An arginine flanked by glycines stood out in a loop at this site on an N-acetyltransferase from Xanthomonadaceae, beside a hydrophobic patch formed by strand and helix residues. The binder was a nanobody, numbered here sequentially along its chain. All structures and binding changes were predicted computationally, and none was confirmed by measurement.

Target: MTTPTGVRHDPQRGRFELDVDGETAHVEYRQEGDTMVVLHTIVPDALAGRGIAATLNAAALDHARDAGMKVDPQCEYTASYLRRHPGYADLVRGADRSS

Starting nanobody: QVQLVESGGGLVQPGRSLRLSCAASGYSISYSYAAWYRQAPGKQRELVASIDDDGTTKYADSVKGRFTISRDNGKNTVYLQMNSLKPEDTAVYYCNVNYGLYWGQGTQVTVSS

A model of the two together, with the target as the first chain:
Amino acid sequence: MTTPTGVRHDPQRGRFELDVDGETAHVEYRQEGDTMVVLHTIVPDALAGRGIAATLNAAALDHARDAGMKVDPQCEYTASYLRRHPGYADLVRGADRSS
Amino acid sequence: QVQLVESGGGLVQPGRSLRLSCAASGYSISYSYAAWYRQAPGKQRELVASIDDDGTTKYADSVKGRFTISRDNGKNTVYLQMNSLKPEDTAVYYCNVNYGLYWGQGTQVTVSS
């Protein structure tokens, strides 16, 4: 297995990208004011089941937190990811505080 | 917020065993890629073992048959069982989650007579 290169952020295209084994996966977002609107999580079939979608979404949410942004999870994977990771719950735009 | 805390390293004689643990907090490792890397003095950090979100494991040729990676999602912990240790296994061992996104502090493993 090759050493991972880490997640790259392309703010001009609104993407977080990860290369694994010669393939590229990404999360696509649009910035609307202080909100990161997460649109798609795209993982090539060859990379399925390897934790890549989780990696990309974690990187995107970490960036949103570091940049003081809120998140609108229009991507189904991202919405599900947020439910599984309550440590990011404070980022969701319009979210109420929950226990 | 995310912390990976390694433990289980130490000084042991050749042929002995150690079990490394990587306890994650602030982040659930379910459905996440996890791996152990090691770095010997003067060498680049190298992959030792990995476990994908579906449980599929991979190993460096130098450790196959001797090392076993596993994950306990209920304890949010990744393990590396290291059997039949050799002096060339001497290194700092690092836990990695999510393809380099999160790293532990490292734990020293020294195999010496």

The starting design served as the running best until a variant displaced it. Every mutation below was made in the binder.

Carrying Ala34→Leu and Tyr99→Ile, the binder was predicted to attach less firmly. In CDR3, Tyr99 had rested against the target's Leu18, Val20, Ile52 and Thr55 and hydrogen-bonded to its Arg50 backbone, whereas Ala34 in CDR1 had no stable contact. The variant could not be placed reliably, perhaps because isoleucine covered that patch poorly.

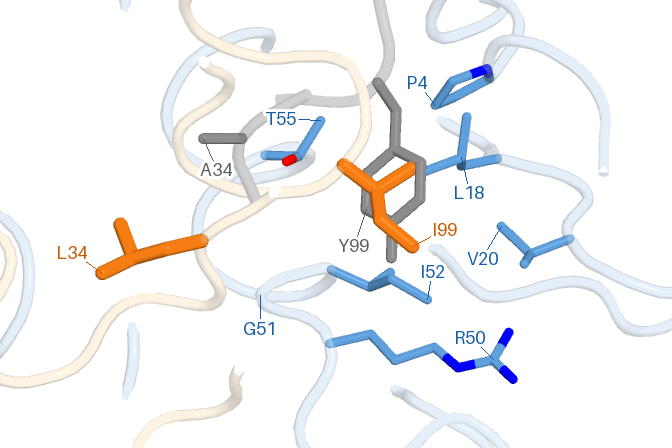
Tyr99→Ile and Ala34→Leu near Leu18, Val20 and Ile52, with old side chains gray, new ones orange and target residues blue. Throughout, dashed lines are the polar contacts of just the one model drawn; a bond that most other predictions lack is treated as absent in the text.

The modeled complex suggested that Tyr33→Phe with Tyr99→Leu greatly loosened binding. Tyr33 in CDR1 had only grazed the target's Arg50 and Gly51. No dependable placement emerged, hinting that hydrophobicity alone was insufficient at position 99.

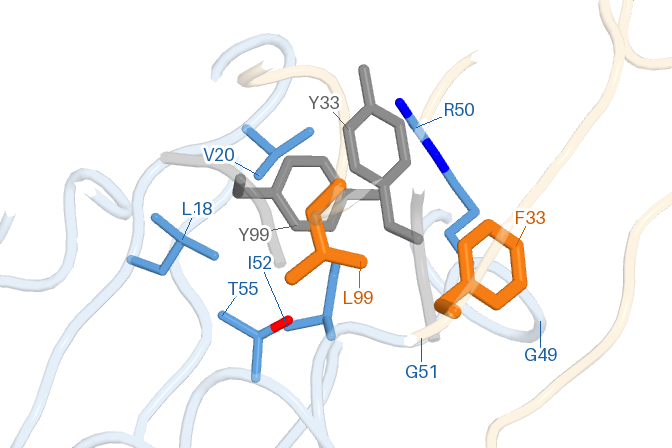
Tyr99→Leu and Tyr33→Phe near the target's Val20, Arg50 and Ile52.

With Asp53→Glu and Tyr99→Trp introduced, binding was expected to weaken sharply. Asp53 in CDR2 had lain along the target's Gly49–Gly51 loop, hydrogen-bonding to its backbone. The new arrangement was uncertain: glutamate may have overreached, or tryptophan may have been too bulky.

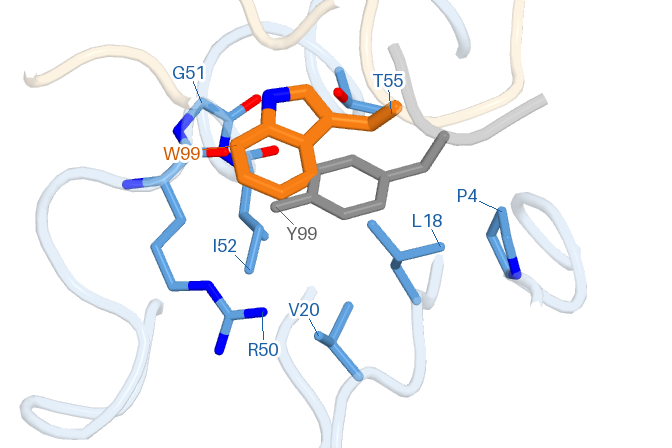
Tyr99→Trp, overlaid on the earlier pose, near the target's Leu18, Val20 and Ile52.

Bearing Tyr27→Leu and Asp54→His, the binder was predicted to hold far less firmly. Tyr27 in CDR1 had contacted the target's Ala58 and His85 and hydrogen-bonded to its Tyr81, a bond leucine cannot make. Asp54 in CDR2 had skimmed the target's Gly49. Without a trustworthy pose, neither mutation could be singled out.

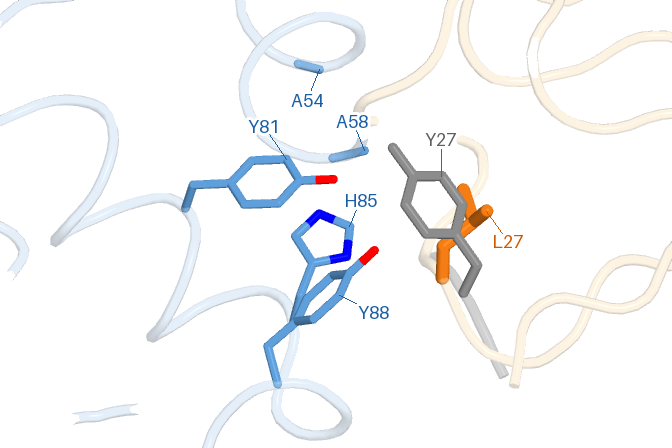
Tyr27→Leu, overlaid on the earlier pose, near the target's Ala58, Tyr81 and His85.

Modeling suggested that Ser28→Leu with Tyr31→Phe left binding about unchanged, and the pair was not kept. Both CDR1 positions made only glancing contacts before and after, 28 around the target's His85 and 31 around its Gly51 and Ala54. The extra hydrophobicity apparently found little to bury.

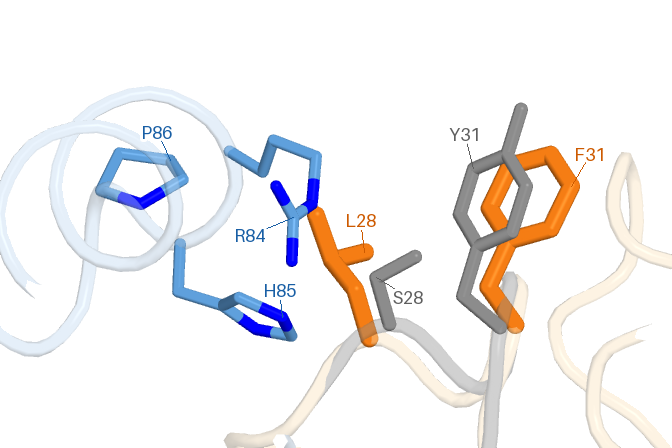
Tyr31→Phe and Ser28→Leu near the target's Arg84, His85 and Pro86.

When Ser50→Gly and Tyr99→Glu were introduced, predicted binding fell steeply. The binder's Ser50 in CDR2 had made no lasting contact. The variant's position was unresolved, plausibly because burying a carboxylate against the target's hydrophobic patch is costly.

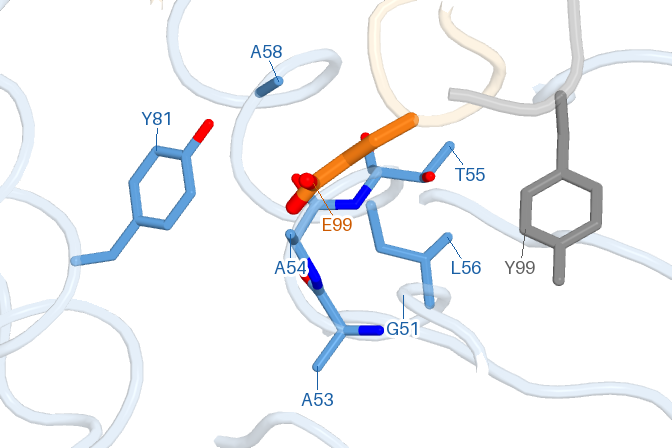
Tyr99→Glu, overlaid on the earlier pose, near the target's Gly51, Ala54 and Thr55.

Carrying Ser32→Asn and Asn98→Asp, the binder was expected to attach much more weakly. Ser32 in CDR1 had brushed the target's Gly51 and Ala54, while Asn98 in CDR3 had hydrogen-bonded to its Thr55. No reliable complex resulted. Aspartate's charge, or its lack of a side-chain hydrogen-bond donor, may have mattered.

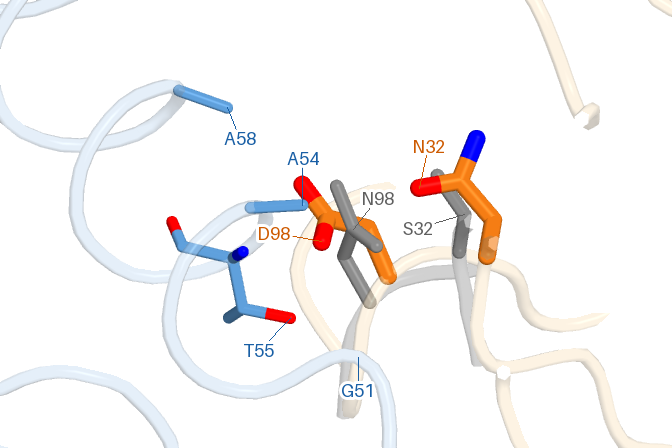
Asn98→Asp and Ser32→Asn, overlaid on the earlier pose, near the target's Ala54 and Thr55.

The model indicated that Lys58→Tyr with Tyr99→Ile loosened binding greatly. Lys58 in CDR2 had sat near the like-charged Arg50 of the target. Any relief of repulsion evidently did not offset the pair's costs, and the binder again could not be placed with confidence.

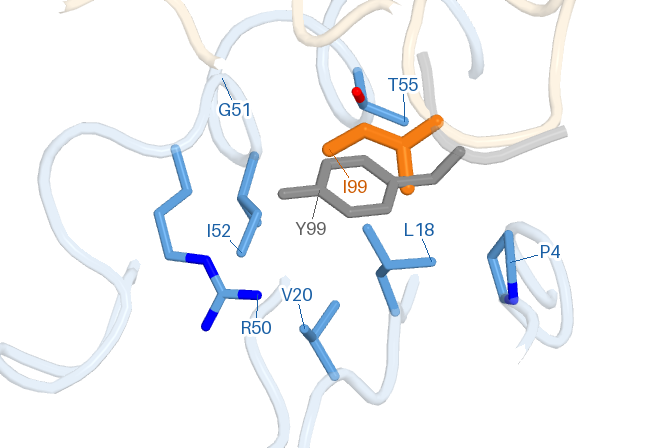
Tyr99→Ile, overlaid on the earlier pose, near the target's Leu18, Val20 and Ile52.

With Ser28→Thr and Ala34→Leu introduced, binding was predicted to improve greatly, and this became the running best. Neither new residue touched the target steadily, so their own contacts did not explain the gain. The pose shifted: the binder's Tyr27 traded its earlier partners for a hydrogen bond to the target's Asp62, while Tyr31 settled against the target's His85 and Tyr33 against its Arg50. Leu34's presence here also pointed to Ile99 as the likelier liability in the first step.

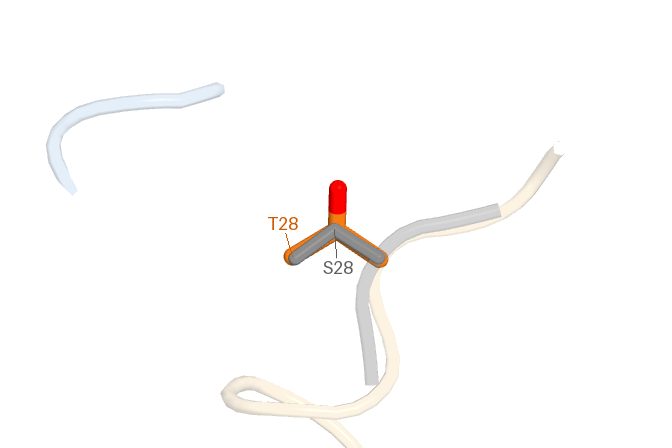
Ser28→Thr, with the old binder overlaid on the new pose and no target residue close enough to draw.

Bearing Thr28→Ser and Tyr31→Glu, the binder was predicted to attach more firmly, and it became the running best. Tyr31 had lain against the target's His85, Gly87 and Tyr88. Glu31 instead formed a salt bridge with its Arg84, a plausible source of the gain, although the binder's Asp53 lost its own bridge to that arginine. The pose shifted again, returning Tyr27 to the target's Ala58 and Tyr81, and the restored Ser28 grazed its His85.

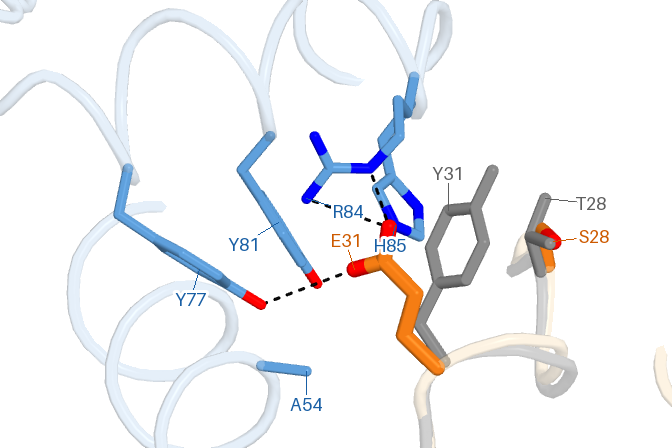
Tyr31→Glu and Thr28→Ser near the target's Tyr81, Arg84 and His85, with the old binder overlaid on the new pose.

The modeled complex suggested that Asp53→Met with Asp54→Gln loosened binding severely. Met53 still touched the target's Gly49 but lost the hydrogen bonds to its Arg50 and Gly51 backbone, and Gln54 lost a backbone bond to Gly49. The binder's Asp52 also lost its salt bridge to Arg50. Short acidic side chains seemed to suit this loop's exposed backbone and positive charge.

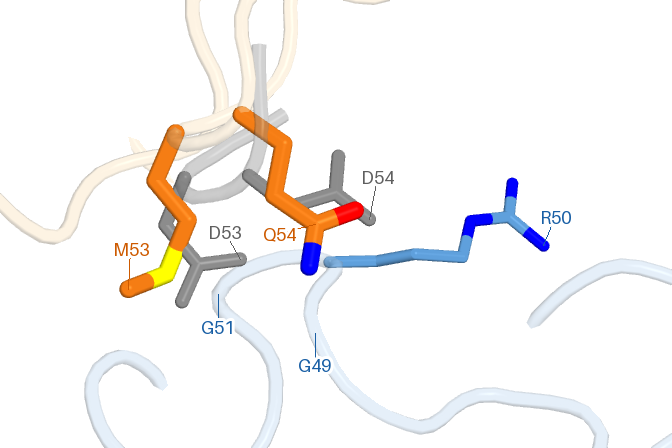
Asp53→Met and Asp54→Gln beside the target's Gly49, Arg50 and Gly51.

When Ser28→Asn and Tyr99→Phe were introduced, binding was expected to stay about the same, and the running best stood. Asn28 grazed the target's His85 as serine had. Phe99 lost the hydrogen bond to the target's Arg50 but kept tyrosine's other contacts, suggesting that the ring mattered more than the hydroxyl.

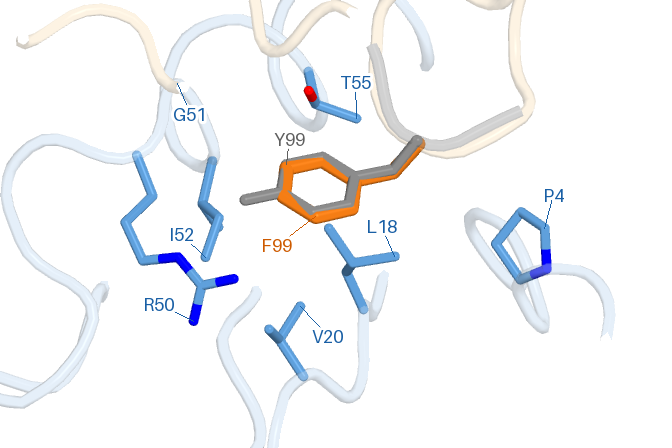
Tyr99→Phe near the target's Leu18, Val20, Ile52 and Thr55.

Carrying Glu31→Gln and Lys58→Gly, the binder was predicted to hold far less firmly. Neutral Gln31 gave up the salt bridge to the target's Arg84. Lys58 had by now paired with the target's Asp21, and glycine made no stable contact. Either lost charge pair could have contributed.

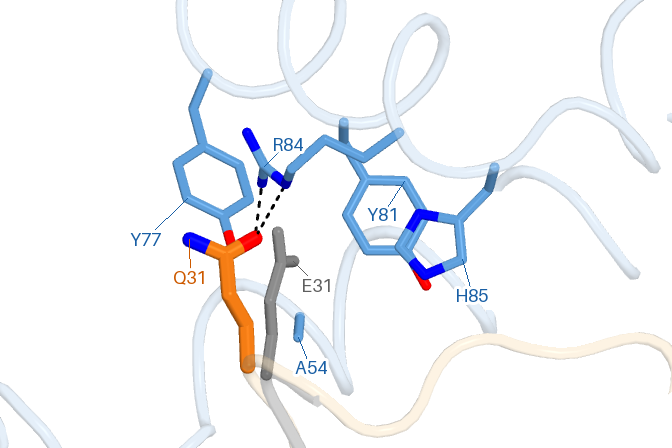
Glu31→Gln near the target's Tyr77, Tyr81 and Arg84.

Modeling indicated that Lys58→Tyr with Tyr99→Asn greatly loosened binding. No credible pose remained. Tyrosine could not supply the charge for the target's Asp21, and small, polar asparagine was probably a poor cover for its hydrophobic patch.

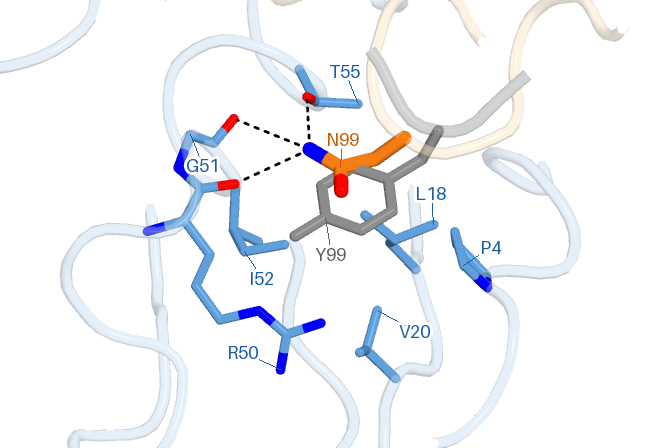
Tyr99→Asn near the target's Leu18, Val20 and Ile52.

With Glu31→Leu and Tyr33→Asn introduced, predicted binding weakened sharply. Leu31 still lay against the target's Arg84 but could not form a salt bridge, which again suggested that charge counted there. Asn33 skimmed the target's Arg50 and Gly51 as tyrosine had, though the binder's Asp53 loosened its contact with Gly51.

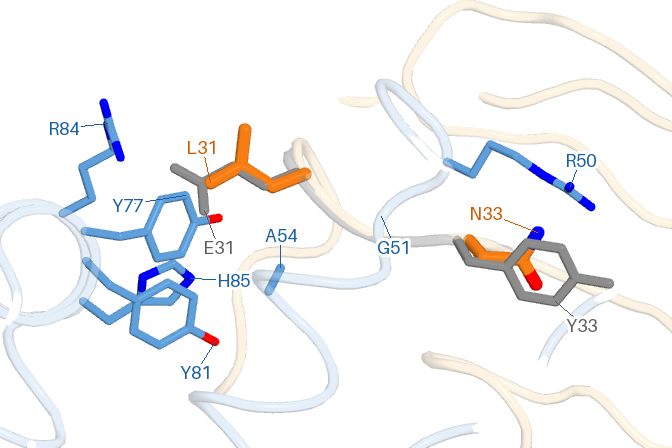
Glu31→Leu and Tyr33→Asn near the target's Arg50, Gly51 and Arg84.

Bearing Tyr27→Asp and Tyr99→Phe, the binder was predicted to attach more firmly, making it the running best. Asp27 left the target's Ala58 and Tyr81 and hydrogen-bonded to its His85, while the binder's Gln1 gained contacts with the target's Asp62 and Tyr88. Phe99 again covered the patch. Since it had appeared neutral alongside Asn28, Asp27 was the likelier contributor, though it was never tested alone.

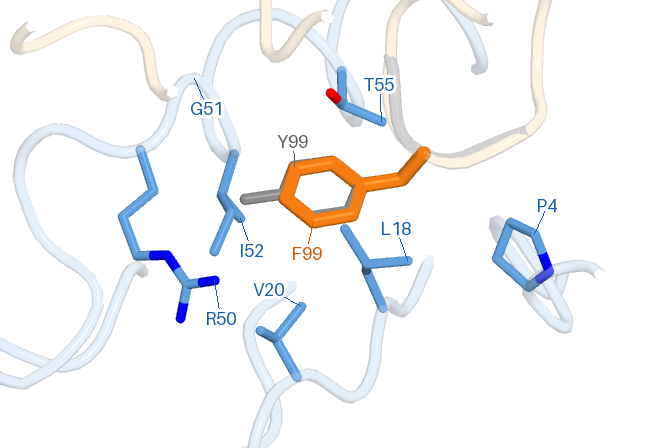
Tyr99→Phe near the target's Leu18, Val20, Ile52 and Thr55.

The modeled complex suggested that Tyr33→Ser with Lys58→Leu loosened binding. Leu58 lost the salt bridge to the target's Asp21. Ser33 remained marginal, but the binder's Asp53 and Asp54 lost close contact with the target's Gly51 and Gly49, so the tyrosine may have helped support CDR2.

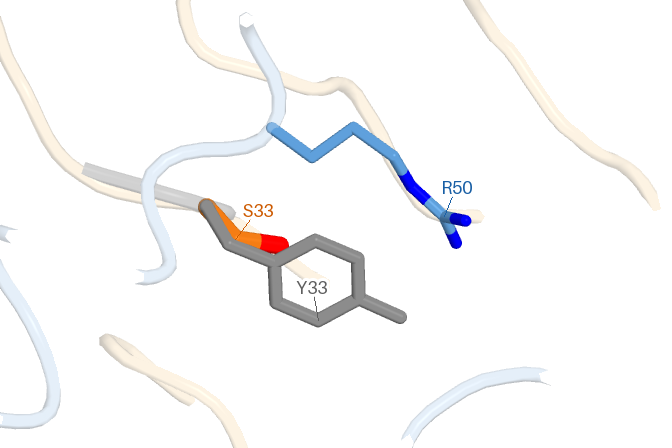
Tyr33→Ser near the target's Arg50.

The best design overall carried Tyr27→Asp, Tyr31→Glu, Ala34→Leu and Tyr99→Phe. It was predicted to bind far better than the start, with a confidently modeled interface.

Final nanobody: QVQLVESGGGLVQPGRSLRLSCAASGDSISESYLAWYRQAPGKQRELVASIDDDGTTKYADSVKGRFTISRDNGKNTVYLQMNSLKPEDTAVYYCNVNFGLYWGQGTQVTVSS

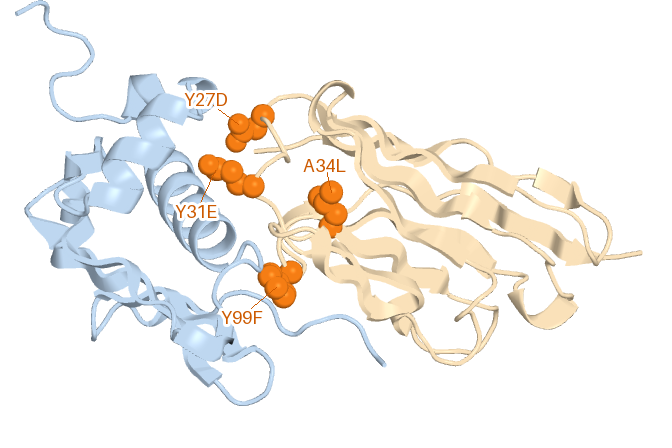
The final complex, with the target pale blue, the binder pale orange and side chains that differ from the start as orange spheres.

The predictions favored phenylalanine or tyrosine at binder position 99, over the target's Leu18, Val20, Ile52 and Thr55. Beside it, the binder's Asn98 hydrogen-bonded to the target's Thr55, Leu101 covered its Ala58 and Ala59, and Tyr102 bonded to its Asp62 and Tyr88. Around this core they favored complementary polar groups: the binder's Asp52, Asp53 and Asp54 along the target's Arg50 loop, Glu31 facing its Arg84, Asp27 facing its His85 and Lys58 facing its Asp21. Leu34 accompanied the large predicted gain without a steady contact, and position 28 appeared tolerant.

Because mutations came in pairs, individual effects remained inferences. On that basis, the predictions argued against aliphatic, small polar, charged or oversized residues at binder position 99, and against removing the charge from Glu31, Lys58 or the CDR2 aspartates. Every variant that replaced Tyr33 or Asn98 was also predicted to bind more weakly.